# Mutating a nanobody against a Legionella sensory histidine-kinase / response regulator

Target sequence: MSYPIHILIVEDSEIAQMAIEASLAQHGCIVDVAHDAECALQKAHSHHYDVILMDINLGSGLDGFDLAAQIKSQSVLNKKTSIAAVTSHIEPEYRDKAKAVGMVGYFNKPFTHQHAEKIVGFVKNNQLVRILSHMK

Starting nanobody, numbered sequentially rather than by an antibody scheme: QVQLQESGGGLVQAGGSLRLSCVASGRSIIDHDMVWFRQAPGKERKFVAAIAILVTMYAESVKGRFTISRDNAKNTVHLQMNSLKPEDTAVYYCHSEDRAGRDEYWGKGTQVTVSS

This is the structural model for those sequences.
């Protein structure tokens, strides 16, 4: 009887939001959605998430790279939270920039069940690492 | 913000069993990493068992004998200790850490004494 994985999706496309949410719900995750950077920052300020899934293109305002950096620097609850990109961009420079801002994954759309499985794996690995730190 | 209270310790003969409880108050620990440690007199505190939302782990010396569990409705973590040995004698401490890694909390401990 375990507490479900809680994920924030930052995505401005309603259709993309629904597809990602449907995949993650099949893995027992609870999903919050933020449609822009301001909403994402507000949610990250108020709630801890196990993973944040970030579209790079968020319409107007901050892009997903800027938003990821801002969450890691400003959010007390989510500065250690894993952030992964979910995006249509295939250009290598986007992957390099994702790595530079400390994202742990880069997933090209369309979002798949294999992507959802890997995200759950990130959460398990993070828990394992935290617990192992207490053994040493 | 979180207060942890251990209970269930006591004196037991080798081979016996005890069930420790750690009740949290102040706020929910449903999503915290919960850890049991123990400390024998004159020794360093050592890891016993941990439970997080997706994983559990045990020190090698207690695997198969101890079971950690969580009752979220009662905001409580348990340690079922079976097949107790004299070397299990220690003060047992409950530890809680939120998943953001910001705050940690300790109980005051409960004594477990296993006689030969």
């Amino acid at each position: 009887m375990s507490y479900p994985i809680h994920i924030l999706i930052v995505e401005d496309s309603e259709i993309a939001q629904m597809a990602i949410e449907a995949s993650l719900a099949q893995h027992g995750c609870i999903v919050d959605v933020a449609h822009d950077a301001e909403c994402a920052l507000q949610k990250a300020h108020s709630h801890h998430y196990d993973v944040i899934l970030m579209d790079i293109n968020l319409g107007s305002g901050l892009d997903g790279f800027d938003l990821a950096a801002q969450i890691k620097s400003q959010s007390v609850l989510n500065k250690k939270t894993s952030i992964a990109a979910v995006t249509s961009h295939i250009e290598p420079e986007y992957r390099d920039k994702a790595k530079a801002v400390g994202m742990v994954g880069y997933f090209n759309k369309p979002f798949t069940h294999q992507h959802a499985e890997k995200i759950v794996g990130f959460v398990k690995n993070n828990q394992l690492v935290r617990i192992l730190s207490h053994m040493k | 913000q979180v207060q942890l209270q251990e209970s269930g310790g006591g004196l037991v003969q080798a081979g016996g069993s005890l069930r420790l409880s750690c009740v949290a108050s102040g706020r929910s620990i449903i999503d915290h990493d919960m850890v049991w440690f123990r400390q024998a007199p004159g020794k360093e505190r050592k890891f016993v068992a941990a439970i997080a939302i997706l994983v559990t782990m045990y020190a090698e010396s207690v695997k198969g004998r101890f079971t950690i569990s969580r009752d979220n409705a009662k905001n409580t973590v348990h340690l079922q200790m079976n097949s107790l040995k004299p070397e299990d004698t220690a003060v047992y401490y409950c530890h809680s850490e939120d998943r953001a890694g910001r705050d940690e909390y300790w109980g005051k401990g409960t004594q477990v004494t296993v006689s030969s």

All structures and effects on binding described here were computed from predicted complexes, not measured.

## Round 1: H95N and E97L

H95N and E97L, both in CDR3, left predicted binding about the same, so the starting design remained the parent sequence. The binder's E97 had hydrogen-bonded to target H134, whereas L97 lay against H134 and R130. N95 formed its own hydrogen bond to H134, which H95 had only grazed, so one polar partner may have substituted for another.

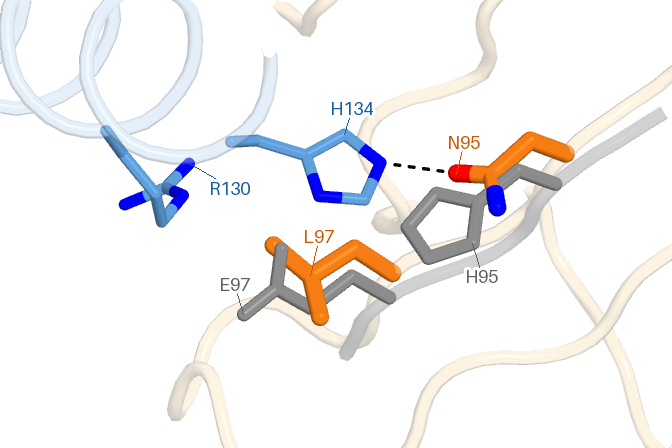
E97L and H95N near target R130 and H134, with old side chains in gray, new ones in orange and target residues in blue. Throughout, dashed lines are the polar contacts of just the one model drawn; the description keeps to bonds found in a majority of the models.

## Round 2: I30V and G101R

With I30V in CDR1 and G101R in CDR3, predicted binding was stronger, and this variant became the parent sequence. V30 kept the contact with target Y3. Glycine 101 had offered little to the target, but arginine reached L77, a leucine that suits its long aliphatic stem. Nearby, the binder's A100 gained target H48, and R102 moved from target V76 to R130. The added CDR3 contact may explain the gain, although neither mutation was tested alone.

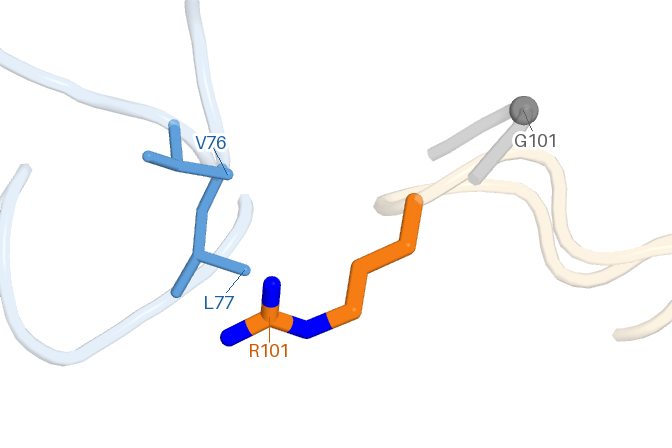
G101R near target V76 and L77, with the old binder laid onto the new pose.

## Round 3: D31S and R102Y

D31S in CDR1 and R102Y in CDR3 came out behind the parent sequence in the prediction and were dropped. Serine, like aspartate, touched target Y3. R102 had rested against target R130 despite their like charges, while tyrosine met K79 instead. The binder's R99 also lost target H48, and R101 lost L77, suggesting that CDR3 sat less snugly.

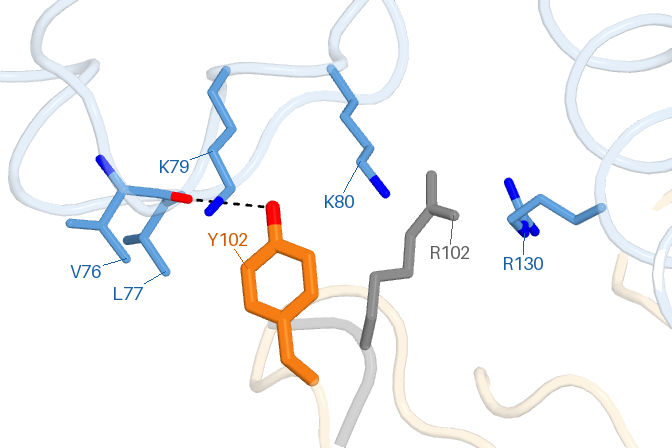
R102Y with target V76, L77, K79, K80 and R130.

## Round 4: L54R and V55F

The CDR2 mutations L54R and V55F were predicted to impair binding severely and were discarded. The variant could not be placed reliably on the target, so its contacts are unknown. In the parent sequence, L54 had nestled against target I5, V123, K124 and Q127, and V55 against K124, Q127 and L128, with both backbones hydrogen-bonding to Q127. A positive charge beside K124, a bulky ring in close quarters, or both may have disrupted this fit.

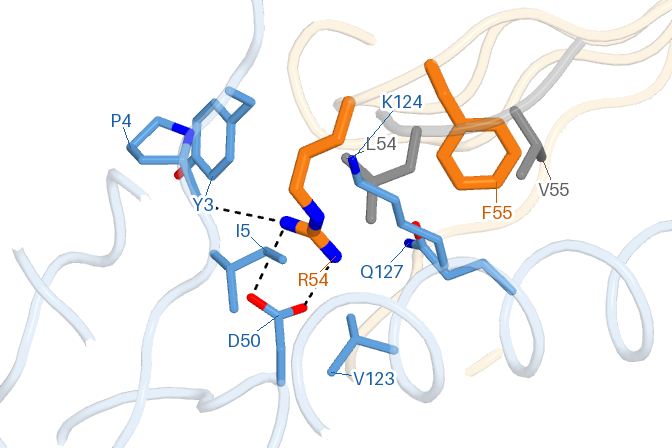
L54R and V55F with target Y3, P4, I5, D50, V123, K124 and Q127.

## Round 5: I53P, L54Q and M57L

Combining I53P, L54Q and M57L in CDR2 strengthened predicted binding and gave a new parent sequence. Proline lay against target Q127, giving up isoleucine's contact with Y3 and its backbone hydrogen bond to Q127. Q54 kept most of leucine's contacts and added a hydrogen bond to the backbone of target Y3. L57 stayed on the hydrophobic target residues I131 and L132, trading L128 for M135.

Elsewhere, the binder's D33 settled against target R130 and I131, and V35 against H134. The new hydrogen bond and a stiffer loop are plausible contributors, but the mutations' effects could not be separated.

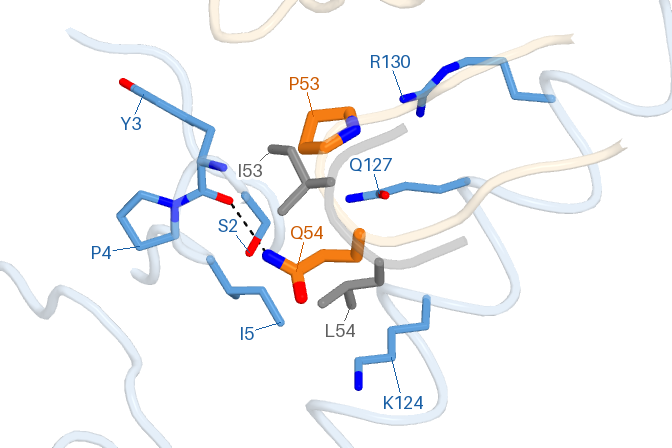
L54Q and I53P with target S2, Y3, P4, I5, K124, Q127 and R130.

## Round 6: D31S and R101Q

D31S and R101Q made no appreciable difference to predicted binding, and the parent sequence stood. S31 still touched target Y3, and Q101 met target V76 as arginine had in this parent. Neither contact appeared to depend on charge.

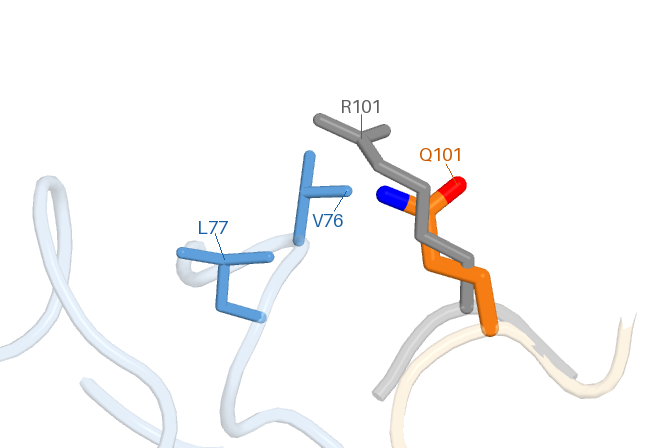
R101Q beside target V76 and L77.

## Round 7: V55W and E97T

V55W in CDR2 and E97T in CDR3 fell far behind in the prediction and were not kept. No dependable binding arrangement emerged. V55 had fitted against target K124, Q127 and I131, where tryptophan may have been too large, echoing the phenylalanine of round 4. The short threonine may also have been unable to replace E97's hydrogen bond to target H134, so the cause remained uncertain.

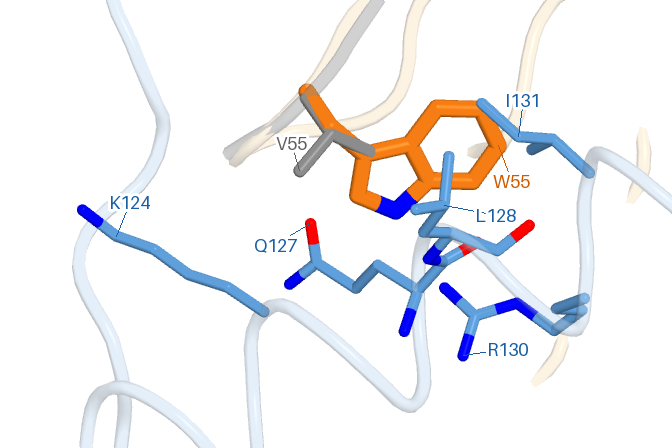
V55W with target K124, Q127, L128, R130 and I131, the variant laid onto the earlier design's pose.

## Round 8: A59W

A59W in CDR2 left predicted binding essentially level and was not adopted. Alanine had made no consistent contact, whereas tryptophan reached target M135. Aromatic rings pair well with methionine, but this one lay near the end of the target chain and perhaps buried too little surface to matter.

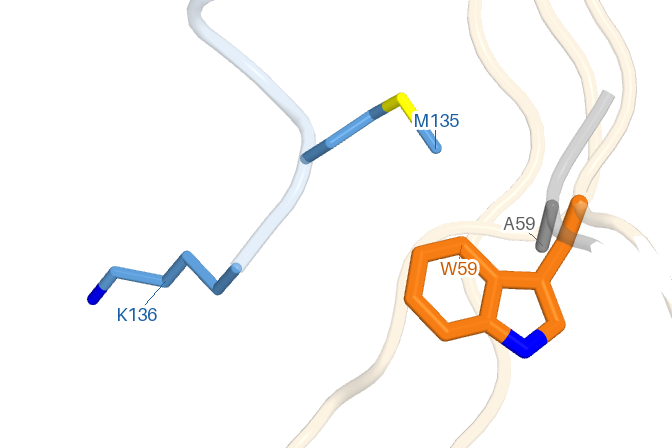
A59W near target M135 and K136.

## Round 9: V35Y and R99M

Predicted binding was much weaker with V35Y in CDR1 and R99M in CDR3, and both were set aside. Y35 kept valine's contact with target H134, added a hydrogen bond to it and reached I131. R99 had formed a salt bridge with target D50 and a hydrogen bond with H48, but methionine retained only the contact with R130. The binder's D33 also lost its close fit against R130 and I131. Crowding by tyrosine or the missing polar bonds could have outweighed the new contacts.

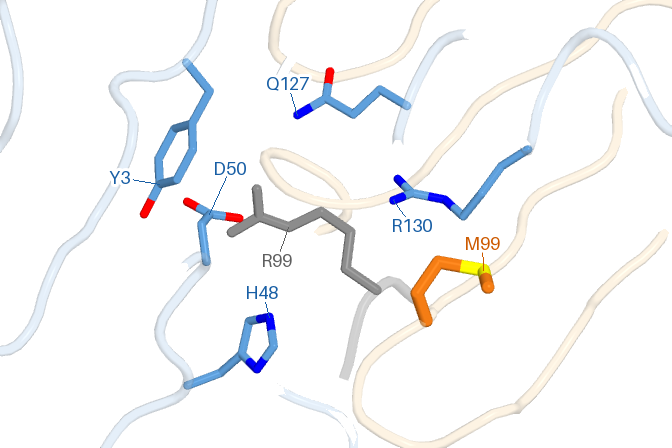
R99M with target Y3, H48, D50, Q127 and R130.

## Round 10: D31H, L57Y and R99K

D31H, L57Y and R99K, one in each CDR, came out far behind in the prediction, leaving the parent sequence in place. H31 only brushed target Y3, which aspartate had contacted. Y57 kept leucine's hydrophobic partners and added target L128. K99 preserved the positive charge but lost target D50 and H48, remaining beside the similarly charged R130. Lysine evidently did not reproduce arginine's bonds, though its share of the decline was unknown.

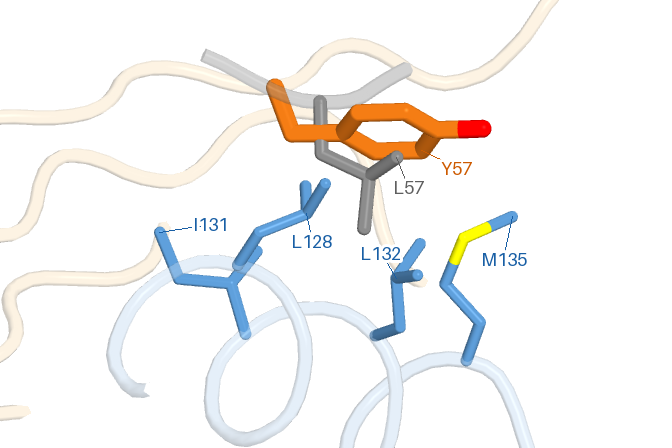
L57Y with target L128, I131, L132 and M135.

## Round 11: D33Q, A50L and A100G

D33Q in CDR1, A50L in CDR2 and A100G in CDR3 sharply weakened predicted binding and were discarded. The modelled complex was too uncertain to read contacts from. Glutamine removed the charge behind D33's salt bridge to target R130. Leucine added bulk where the binder's A50 already met target I131, and glycine removed the methyl group at a position touching target H48 and L77. Any of these could have contributed.

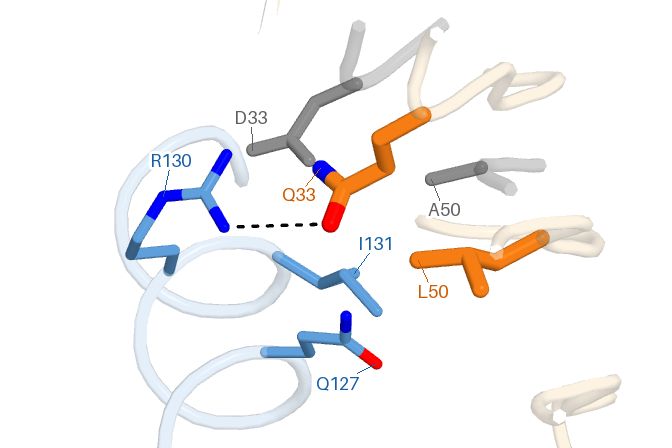
D33Q and A50L with target Q127, R130 and I131.

## Round 12: D31S and R99F

With D31S and R99F, predicted binding was roughly unchanged, and the parent sequence was retained. S31 again touched target Y3. F99 gave up target D50 and H48 but lay against K80 and R130. Aromatic rings can interact favorably with such positive side chains, which may have compensated. The salt bridge to D50 was therefore not indispensable in the prediction.

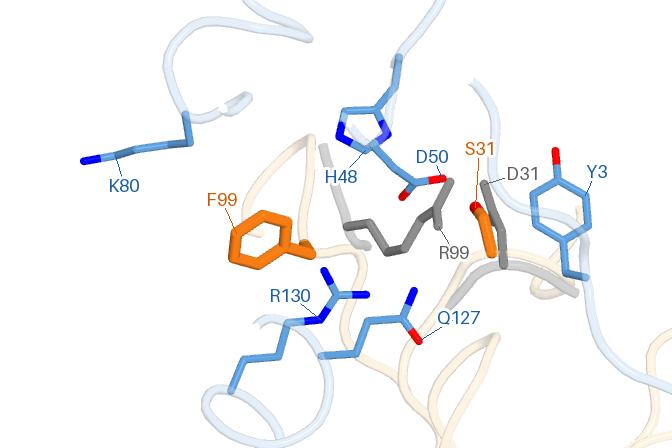
R99F and D31S with target Y3, H48, D50, K80, Q127 and R130.

## Round 13: V30S

V30S in CDR1 was predicted to improve binding and was carried into the parent sequence. Serine only skimmed target Y3, against which valine had rested, while the binder's Q54 gained a further hydrogen bond to target Q127. The smaller residue may have let CDR2 settle better, but the local contacts alone did not explain the gain.

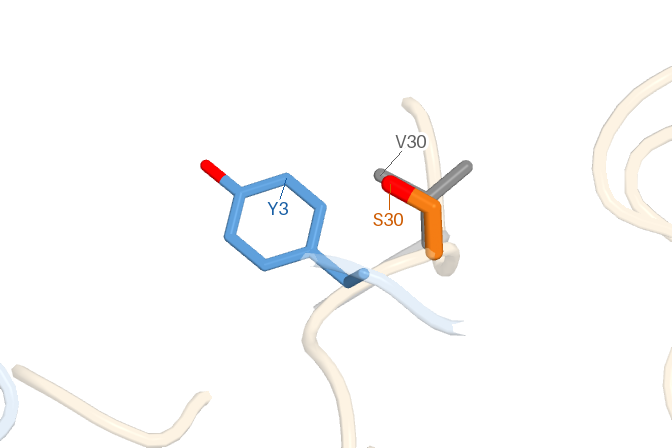
V30S beside target Y3.

## Round 14: D31S, T56I and R102Y

D31S, T56I and R102Y together gave weaker predicted binding and were not retained. S31 kept target Y3, and in CDR2 isoleucine stayed as marginal to target I131 as threonine had been. Y102 exchanged target R130 for K79 and K80. The binder's R99 lost target H48 and its salt bridge to D50, and Q54 lost its added bond to Q127. As in round 3, CDR3 seemed to have been unsettled.

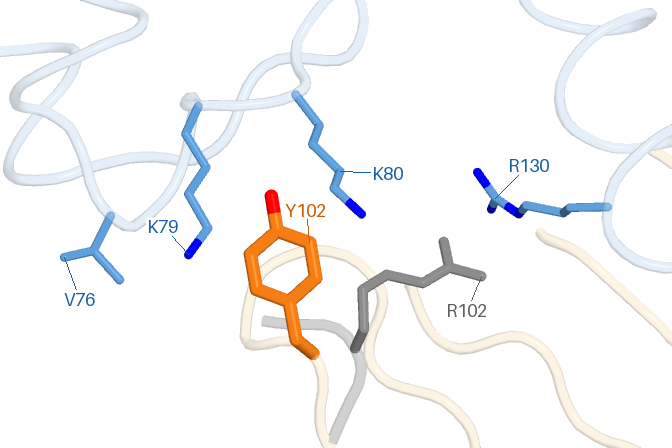
R102Y with target V76, K79, K80 and R130.

## Round 15: R99E

R99E alone was predicted to impair binding greatly, so arginine stayed. Glutamate lost the salt bridge to target D50 and the contact with H48, and hardly reached K80 or R130. The binder's A100 also lost H48. Since neutral phenylalanine had been tolerated here, the likely problem was a negative charge near D50 with no compensating contact.

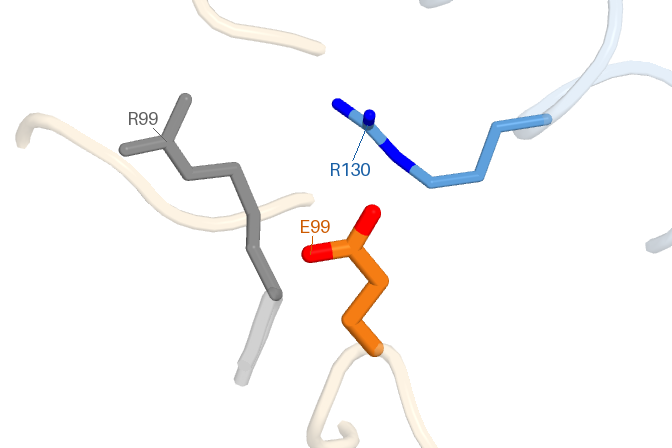
R99E near target R130, with the old binder laid onto the new pose.

## Round 16: R102Y

On its own, R102Y came out behind in the prediction and was dropped. Tyrosine abandoned target R130 and only grazed K80. The binder's R99 lost target H48, A100 lost L77, and Q54 lost its added bond to Q127. This mutation could thus account for the declines in rounds 3 and 14, perhaps because arginine helped hold CDR3 in place.

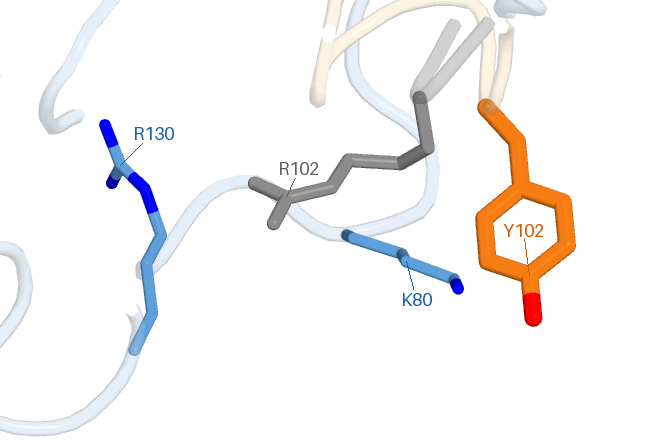
R102Y with target K80 and R130.

## The final design and what the target favors

The best design came from round 13 and differed from the start by I30S, I53P, L54Q, M57L and G101R. Its predicted binding was much stronger than the starting nanobody's, although confidence in the modelled interface was only moderate.

Final sequence: QVQLQESGGGLVQAGGSLRLSCVASGRSISDHDMVWFRQAPGKERKFVAAIAPQVTLYAESVKGRFTISRDNAKNTVHLQMNSLKPEDTAVYYCHSEDRARRDEYWGKGTQVTVSS

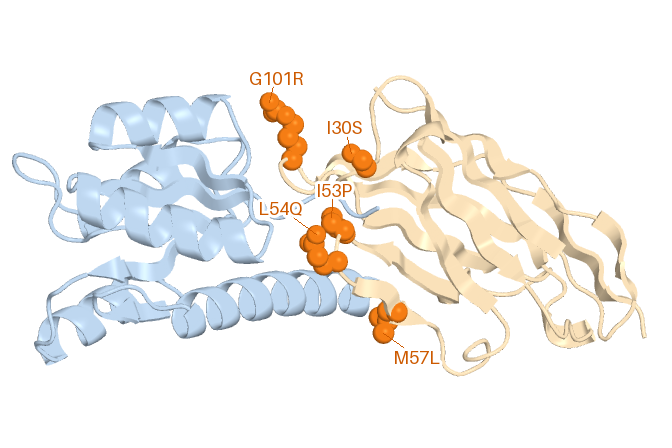
The final complex, with the target in pale blue, the binder in pale orange and side chains that differ from the start as orange spheres.

The predictions favored a binder that covered the target's helical stretch from K124 to M135. Compact residues at binder positions 50, 52, 53 and 55 fitted around target Q127 and I131, while Q54 supplied hydrogen bonds to Q127 and the Y3 backbone. Hydrophobic V35, F37, F47 and L57 covered the target's I131 to M135 end. Acidic D33 paired with target R130, and E97 hydrogen-bonded to H134.

Against the target's loops, the predictions favored a small serine at binder position 30 and arginine at 99, facing H48 and D50, although phenylalanine was tolerated at 99. The binder's A100 and a long side chain at 101 covered target L77 or its neighbor V76, and R102 lay along R130.

The clearest things to avoid were glutamate at binder position 99 and tyrosine at 102, each unfavorable alone. Aromatic residues at 35, 55 or 57, arginine at 54, methionine or lysine at 99, and the combination of D33Q, A50L and A100G also accompanied much weaker predicted binding, but none of those mutations was tested singly.